Refining a minibinder against a universal stress protein

The target was a universal stress protein from Nitrososphaerota.

Target sequence: MLIKFSLVITLIYFLSINYRYYIMEKIKTILVPMDGSKNSFKALTKAIFLAKKCNSSITALFVLHTAFDNPNMIYIPQTQNELKKVEKFLATAKTQVTKNSIKFKKEIVFGHEAKEIIDFAQKGKFDLIVIGARGRGTIKQMLLGSVSNTIVHSSQVPVLVIK

Starting binder: SDDDEEEKEMFKKKAKLTNALIKLARKLLEEADDISDEEKEKYEKVVDAAEADFKKAAKFVKFFLDGDDDDDDDDDIFEDLFDYLAN

Here is the predicted structure of the unmutated complex.
């Protein structure tokens, strides 16, 4: 009996190993929308864990909110001050990611936060979005911010929400 | 795509075989008369652990292959993923 039982258990684990390799190969490009908040860095920490296990790359994405598609928005002094703050926290993100030997890219786009995140993830054929439940641009007393809620319900790319 | 459908069928066949092997492992323990009830209980925990690991892995493969994200699944699929990969 024990020899037959041990063989059966071994076969179960051999069949399961294909599932593990599939999972590890499926998550190769991770998108992390960031706004510099504690929650966005918490999301980055989780993305780093996954990327180490799955040998993935990480792209940090900041969306500069604009209500219109005026390309001259970037030359307004208030916009330039915001971009300076963004570059600072993206540099911190780069340090954390590359310290773990993970390939890092940063991207800045303009538009409506949820829409641009969904479009960027789909166009870039990202395997996973990892995002904080709340951000700087949302009502911080809510369990799930409006941006995160929209992405969860509208994205075709899988979404991991970090609480 | 055709590659996704072939992988889906492959994992479906592997899942059926794995579930059959889990049932066989439990049957071997149930019918064993050369080990104590205490040892049977210990080996049942081994089967339970193997089944739990398989179910976690199969859930993630189904998620990525089907794209099926039913709202009737209250599980936090990614917390299970973190637990699985941490081992």
């Amino acid at each position: 009996m024990l020899i037959k039982f041990s063989l059966v258990i071994t076969l179960i684990y051999f069949l399961s190993i294909n599932y593990r390799y599939y999972i590890m190969e499926k998550i190769k490009t991770i998108l992390v929308p960031m706004d510099g908040s504690k929650n966005s860095f918490k999301a980055l920490t989780k993305a780093i864990f996954l990327a180490k296990k799955c040998n993935s790359s990480i792209t940090a994405l900041f969306v500069l909110h604009t209500a219109f598609d005026n390309p001259n928005m970037i030359y307004i002094p208030q916009t330039q001050n915001e971009l300076k703050k963004v570059e600072k926290f993206l540099a911190t993100a780069k340090t954390q990611v590359t310290k773990n030997s993970i390939k890092f890219k940063k991207e800045i786009v303009f538009g409506h936060e949820a829409k641009e995140i969904i479009d960027f993830a789909q166009k870039g054929k990202f395997d996973l979005i990892v995002i904080g439940a709340r951000g700087r641009g949302t009502i911080k007393q809510m369990l799930l911010g409006s941006v995160s809620n929209t992405i969860v319900h509208s994205s075709q790319v899988p979404v991991l929400v970090i609480k | 795509s055709d590659d996704d459908e072939e992988e889906k069928e492959m994992f479906k066949k592997k899942a059926k075989l794995t579930n059959a092997l889990i049932k066989l492992a439990r049957k071997l323990l149930e019918e064993a008369d050369d080990i104590s009830d205490e040892e049977k209980e210990k080996y049942e925990k081994v089967v339970d652990a193997a089944e739990a690991d398989f179910k976690k892995a199969a859930k993630f493969v189904k998620f990525f292959l089907d794209g099926d994200d039913d709202d009737d699944d209250d599980d936090d699929i990614f917390e299970d993923l973190f637990d699985y990969l941490a081992n």

All structures and binding outcomes described here are computed predictions, and none has been tested by experiment.

The first step made the changes A57G and F82M in the binder. Scored against the starting design, the variant was predicted to bind better, and it became the working design. In the binder's third helix, F82 had rested against the target's K46, F49, L50 and L160, whereas the flexible methionine met F49, L50 and K53. In the second helix, position 57 only grazed the target's Y19 and I23 as either alanine or glycine. The binder's D53 also gained a salt bridge to the target's R20. Neither change could be credited alone.

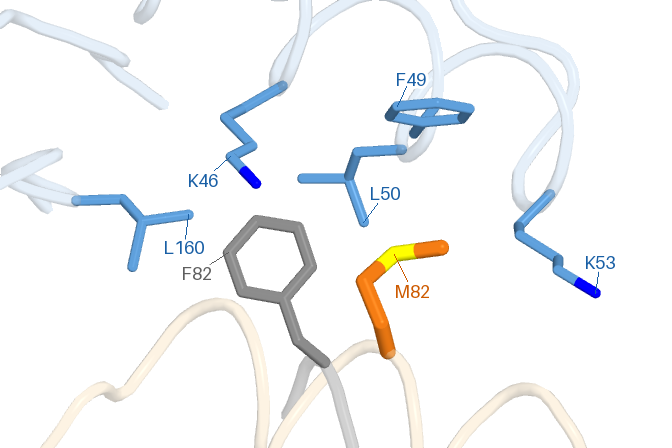
F82M beside the target's K46, F49, L50, K53 and L160, with the old side chain gray, the new one orange and target residues blue. Throughout, dashed lines are the polar contacts of just the one model drawn; the text counts only contacts that most of the models share.

The next step tried G57S and L85A. Our calculations indicated that the pair strongly disfavored complex formation, so it was dropped. Serine brought position 57 into contact with the target's Y19, where there may have been little room for a side chain. Near the binder's C-terminus, L85 had covered the target's I23 and M24. The shorter alanine lay by F49 and K53 instead, plausibly leaving that hydrophobic surface exposed.

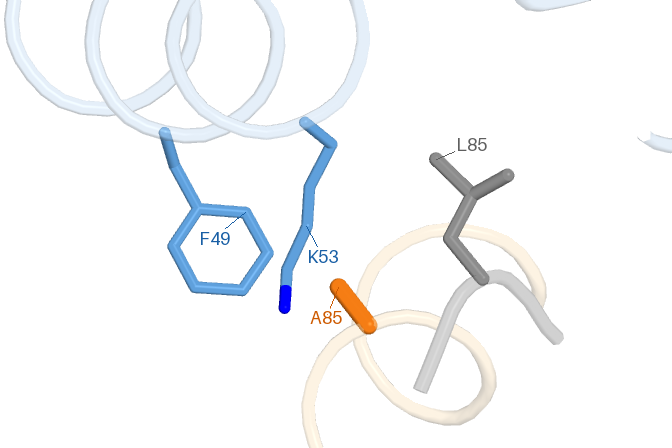
L85A near the target's F49 and K53, with the old binder laid onto the new pose.

D3E, E7D, I35L and Y84F followed. In this variant, the bond with the target was predicted to be about as strong as in the working design, which was retained. Position 3 made no lasting contact in either form. D7 added a hydrogen bond to the target's Y22, and loop residue 35 traded the target's L2 for M1. F84 kept the tyrosine's contacts with the target's R20 and I23 and added Y19, suggesting that the hydroxyl was dispensable.

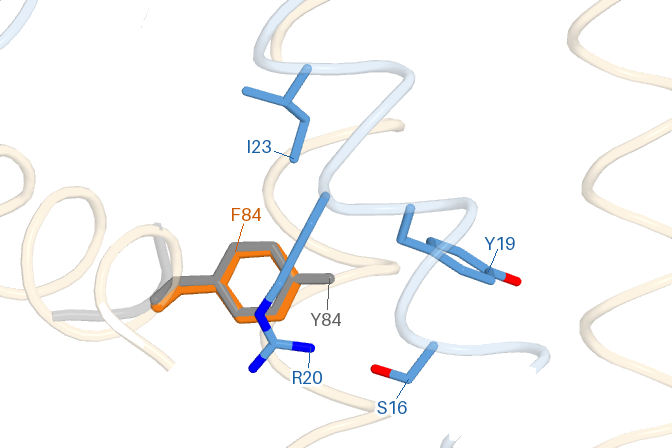
Y84F among the target's S16, Y19, R20 and I23.

The following step combined E7A, V46I and F64L with Y84F. Its predicted binding was judged better than that of the working design, and all four changes were carried forward. A7 and I46 kept their predecessors' contacts with the target's Y22 and I9, respectively, and F84 again reached Y19. At position 64 in the second helix, leucine stayed against the target's I23 and I27 but exchanged P158 for K26. The nearby binder residue F63 gained the target's L128, so the smaller leucine may have let this region settle more closely.

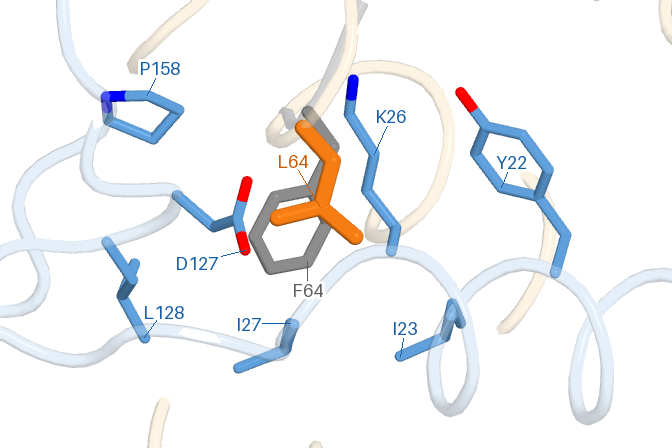
F64L with the target's Y22, I23, K26, I27, L128 and P158.

Next came V61M, L85Y and A86Y. The calculations indicated that these changes strongly disfavored the complex, and they were discarded. M61, in the second helix, lost valine's contact with the target's Y19. Y85 still touched the target's K53 but gave up its backbone hydrogen bond there and its contact with I23, while Y86 reached F49. The adjacent aromatic rings may have been too bulky for the end of the third helix, since the binder's I77 and F78 also lost contacts.

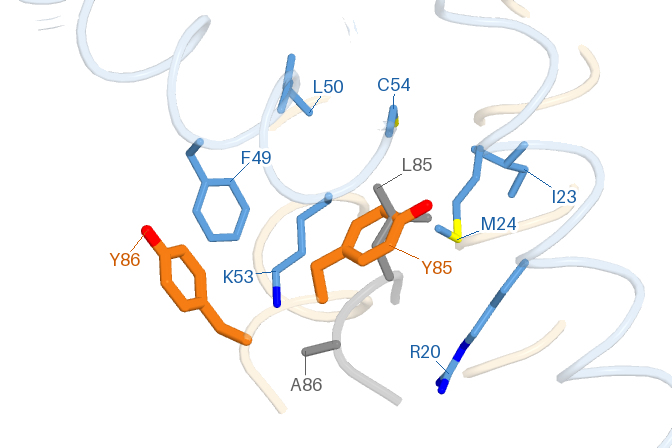
L85Y and A86Y near the target's I23, F49, L50 and K53.

Another step introduced F11L, K14R and D53Y. The modelled bond with the target was weaker than in the working design, which stayed in place. In the first helix, L11 kept the target's Y19 and Y22 but lost N18, which position 14 touched as either lysine or arginine. In the second helix, D53 had lain against the target's Y13, with a hydrogen bond to S16 and a salt bridge to R20. Tyrosine touched Y13 and S16 but formed neither polar link, a possible cost at this partly polar site.

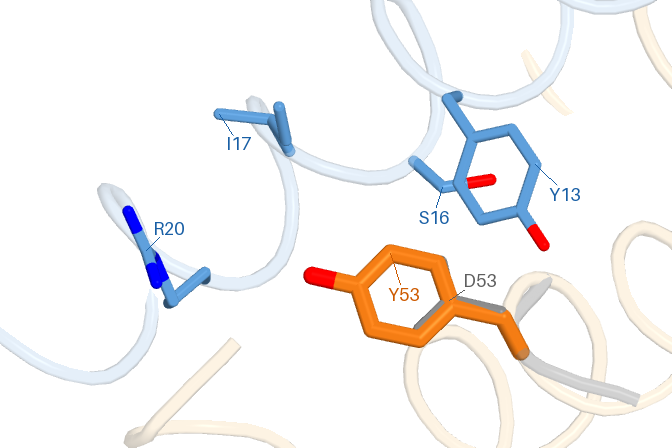
D53Y facing the target's Y13, S16 and R20.

The V47T, D53T and L65A variant was then scored against the working design. Its predicted binding was judged worse, and it was set aside. Each change thinned the contacts of the second helix. V47 had pressed against the target's F5, which the more polar threonine only brushed. T53 kept the target's Y13 but lost the links to S16 and R20, and A65 no longer reached Y22. Any of these losses could have contributed.

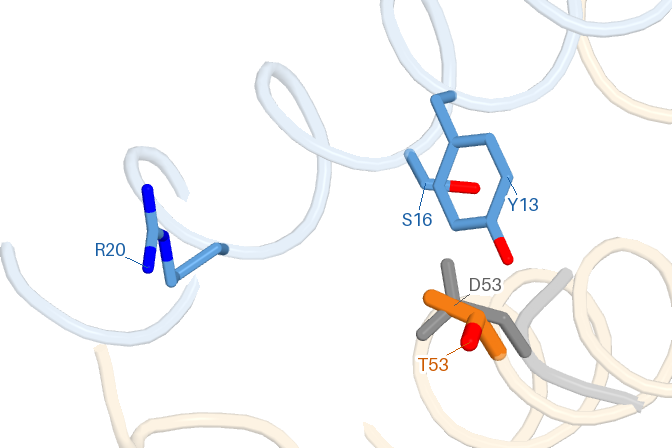
D53T beside the target's Y13, S16 and R20.

The next changes were K14V and G57P. Our calculations indicated that they disfavored complex formation, and neither was kept. V14 left the target's N18 for L15 and Y19, and P57 also lay against Y19. Elsewhere, the binder's D53, F63 and L64 lost their respective contacts with the target's R20, L128 and I23. Proline lacks the amide hydrogen needed for regular helical bonding, so it may have distorted the second helix.

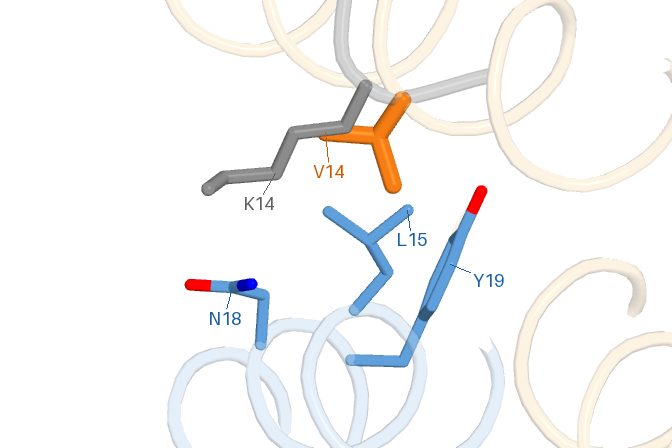
K14V near the target's L15, N18 and Y19.

L85I and A86V were tried next. The bond with the target was predicted to be weaker, so the working design stood. I85 kept the target's I23 and K53 and added M24, but lost the backbone hydrogen bond to K53. Position 86 still only skimmed K53, and the binder's F78 lost the target's L160. Both new residues branch at the beta carbon and suit a helix less well than leucine and alanine, which may have outweighed the added contact.

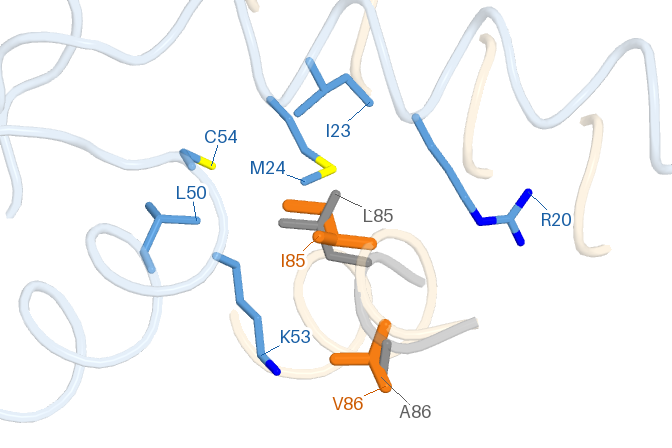
L85I and A86V with the target's I23, M24 and K53.

A further step made A25N and M82V. This variant was judged far worse in predicted binding than the working design and was rejected. It could not be placed reliably on the target, so its contacts were unknown. In the working design, A25 in the first helix sat against the target's F5, and M82 against F49 and L50. A polar amide at the first hydrophobic site and a short, branched side chain at the second were both plausible liabilities.

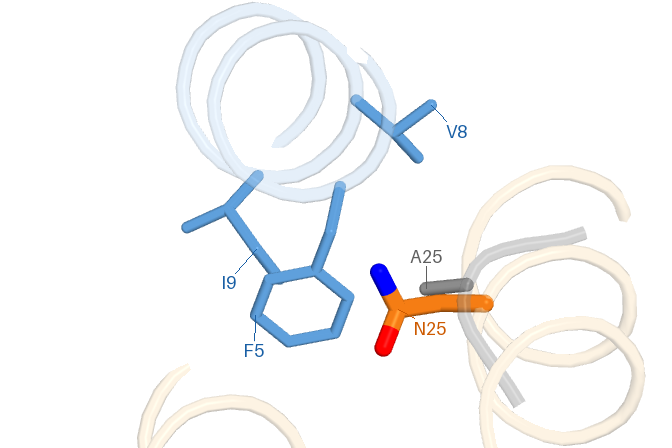
A25N near the target's F5, V8 and I9, with the variant laid onto the earlier design's pose.

F60V, D68P and L81M came next. The calculations indicated that they favored complex formation, and the variant became the working design. V60 kept the contact with the target's I23 that phenylalanine had made. In the binder's acidic loop after the second helix, D68 had hardly reached the target's V152, whereas proline settled against it. M81, in the third helix, kept the target's L50 and extended to I27. Broader nonpolar contact was a likely explanation, although no change was tested separately.

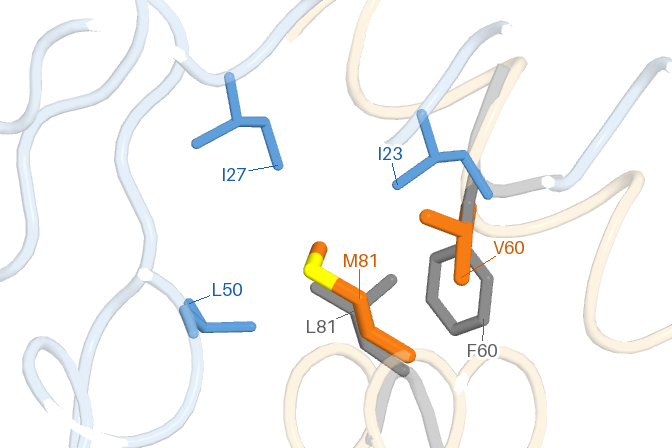
L81M and F60V around the target's I23, I27 and L50.

The subsequent step made D53H, D70P and D74S. The predicted bond with the target was stronger than in the working design, and all three were adopted. H53 stayed against the target's Y13 and gave up the salt bridge to R20, but formed a hydrogen bond to S16. Neither D70 nor D74 had held a steady contact. Now P70 in the loop met the target's V152 and H153, while S74 in the third helix lay along a target strand at L160 and V161, hydrogen bonding to the backbone of V161. The binder's P68 also gained the target's V157 and P158. The formerly acidic stretch appeared to have become a binding surface.

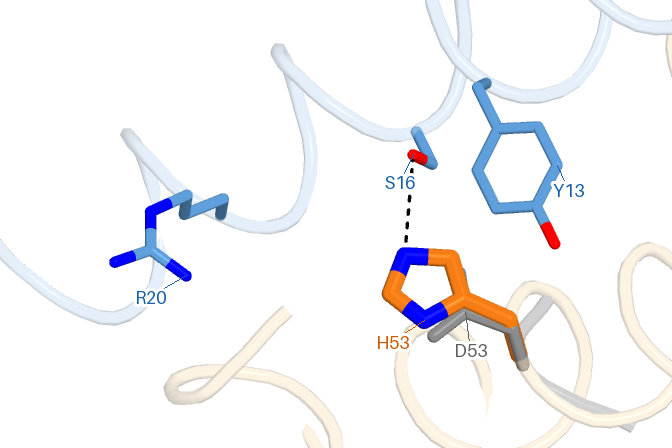
D53H with the target's Y13, S16 and R20.

The G57A, F63M, L64F and M82L variant was then compared with the working design. Its predicted binding was judged far worse, and it was abandoned. A57 leaned on the target's Y19, as serine and proline had. M63 kept the target's P158 and L160 but lost L128 and V159, while F64 gained L128 and P158 and lost I23. L82 held only the target's F49, releasing L50 and K53. Moving the aromatic ring from position 63 to 64 may have been a poor trade, but the other changes could equally have been responsible.

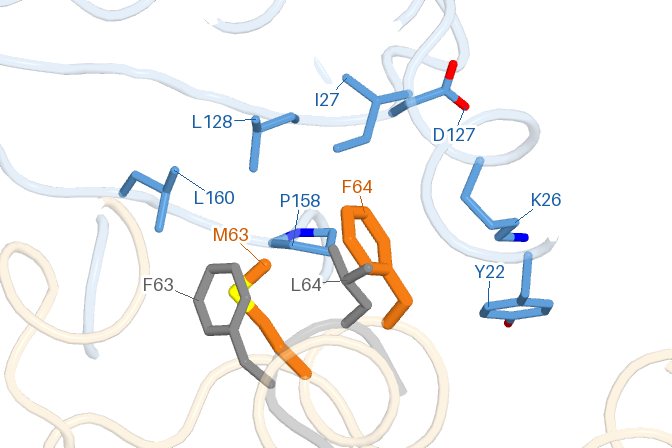
L64F and F63M among the target's K26, I27, L128, P158 and L160.

G57T, L85I and A86S followed. Our calculations indicated that they strongly disfavored the complex, leaving the working design unchanged. I85 kept leucine's contacts and added the target's M24, and S86 remained at the margin, so local contacts at these positions did not explain the decline. T57 pressed against the target's Y19, while the binder's F11 lost its hydrogen bond to that residue and K14 lost touch with it. This suggested that a side chain at 57 disturbed the fit around Y19.

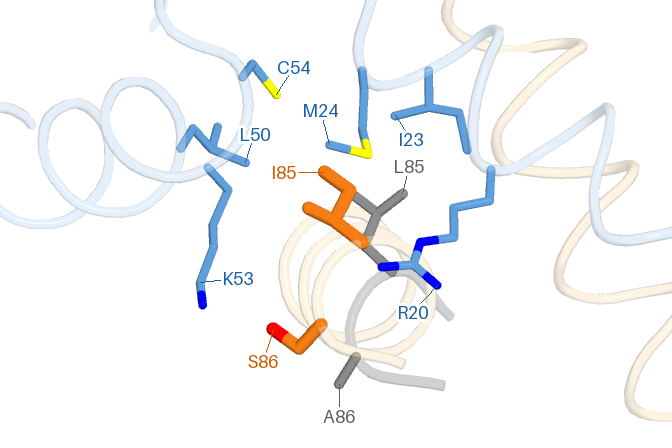
L85I and A86S near the target's R20, I23, M24 and K53.

Y43W, L65F and D75G were also tried. The modelled bond with the target was weaker than in the working design, and the changes were not kept. W43 met the target's L2 and F5, and F65 met Y22, just as their predecessors had, so the larger rings found no new partners. G75 lost a faint contact with the target's V161, I162 and K163. The binder's P68 slipped from the target's S155 and V157, perhaps because glycine loosened the neighboring backbone.

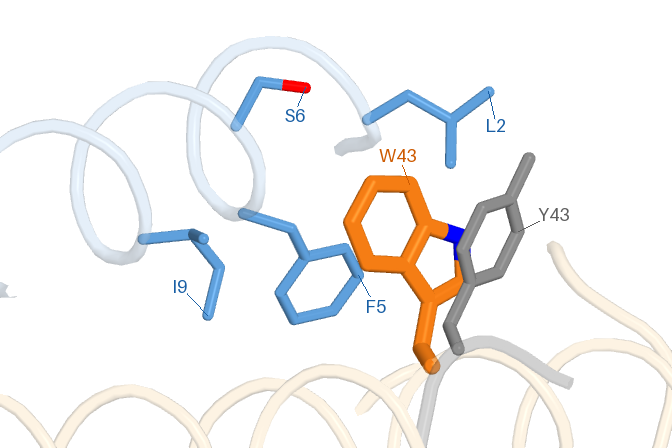
Y43W beside the target's L2, F5, S6 and I9.

The best design overall was the one obtained with D53H, D70P and D74S. It also carried E7A, V46I, A57G, F60V, F64L, D68P, L81M, F82M and Y84F. It was predicted to bind far better than the starting design, and its interface was modelled with confidence.

Final binder: SDDDEEAKEMFKKKAKLTNALIKLARKLLEEADDISDEEKEKYEKIVDAAEAHFKKGAKVVKFLLDGPDPDDDSDDIFEDMMDFLAN

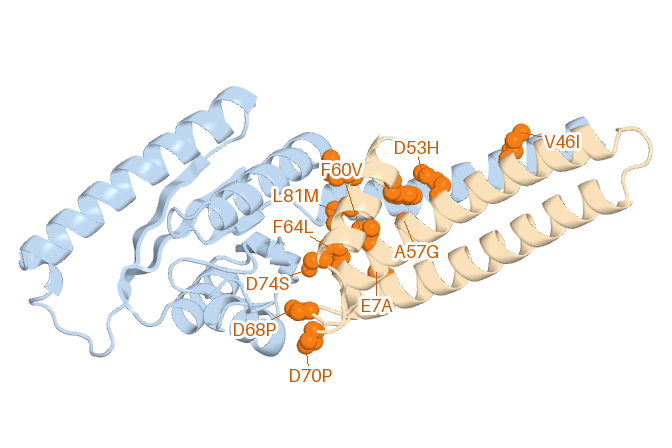
The whole final complex, with the target pale blue, the binder pale orange and side chains that differ from the start as orange spheres.

For this target, the predictions favor a largely hydrophobic binding surface. The binder's L21, A25, Y43, I46 and V47 covered the target's N-terminal helix around F5, V8, I9 and I12. Farther along, the binder's F11, V61, L64, L65 and F84 surrounded the target's Y19, Y22 and I23, while flexible methionines at 81 and 82 and leucine at 85 suited the patch around the target's F49, L50 and K53. The predictions also favor phenylalanine at binder position 63 and prolines at 68 and 70, facing the target's L128 and its segment from V152 to L160. Polar side chains appeared useful where they found partners, as the binder's H53 did with the target's S16, and S74 with the backbone of V161.

The predictions argue against replacing the binder's G57 or L85, shortening M82, putting polar residues against the target's F5, or enlarging side chains that already reach their partners. Because every step combined changes, these preferences remain inferences, best supported at positions 57 and 85, where several different replacements all accompanied poorer predicted binding.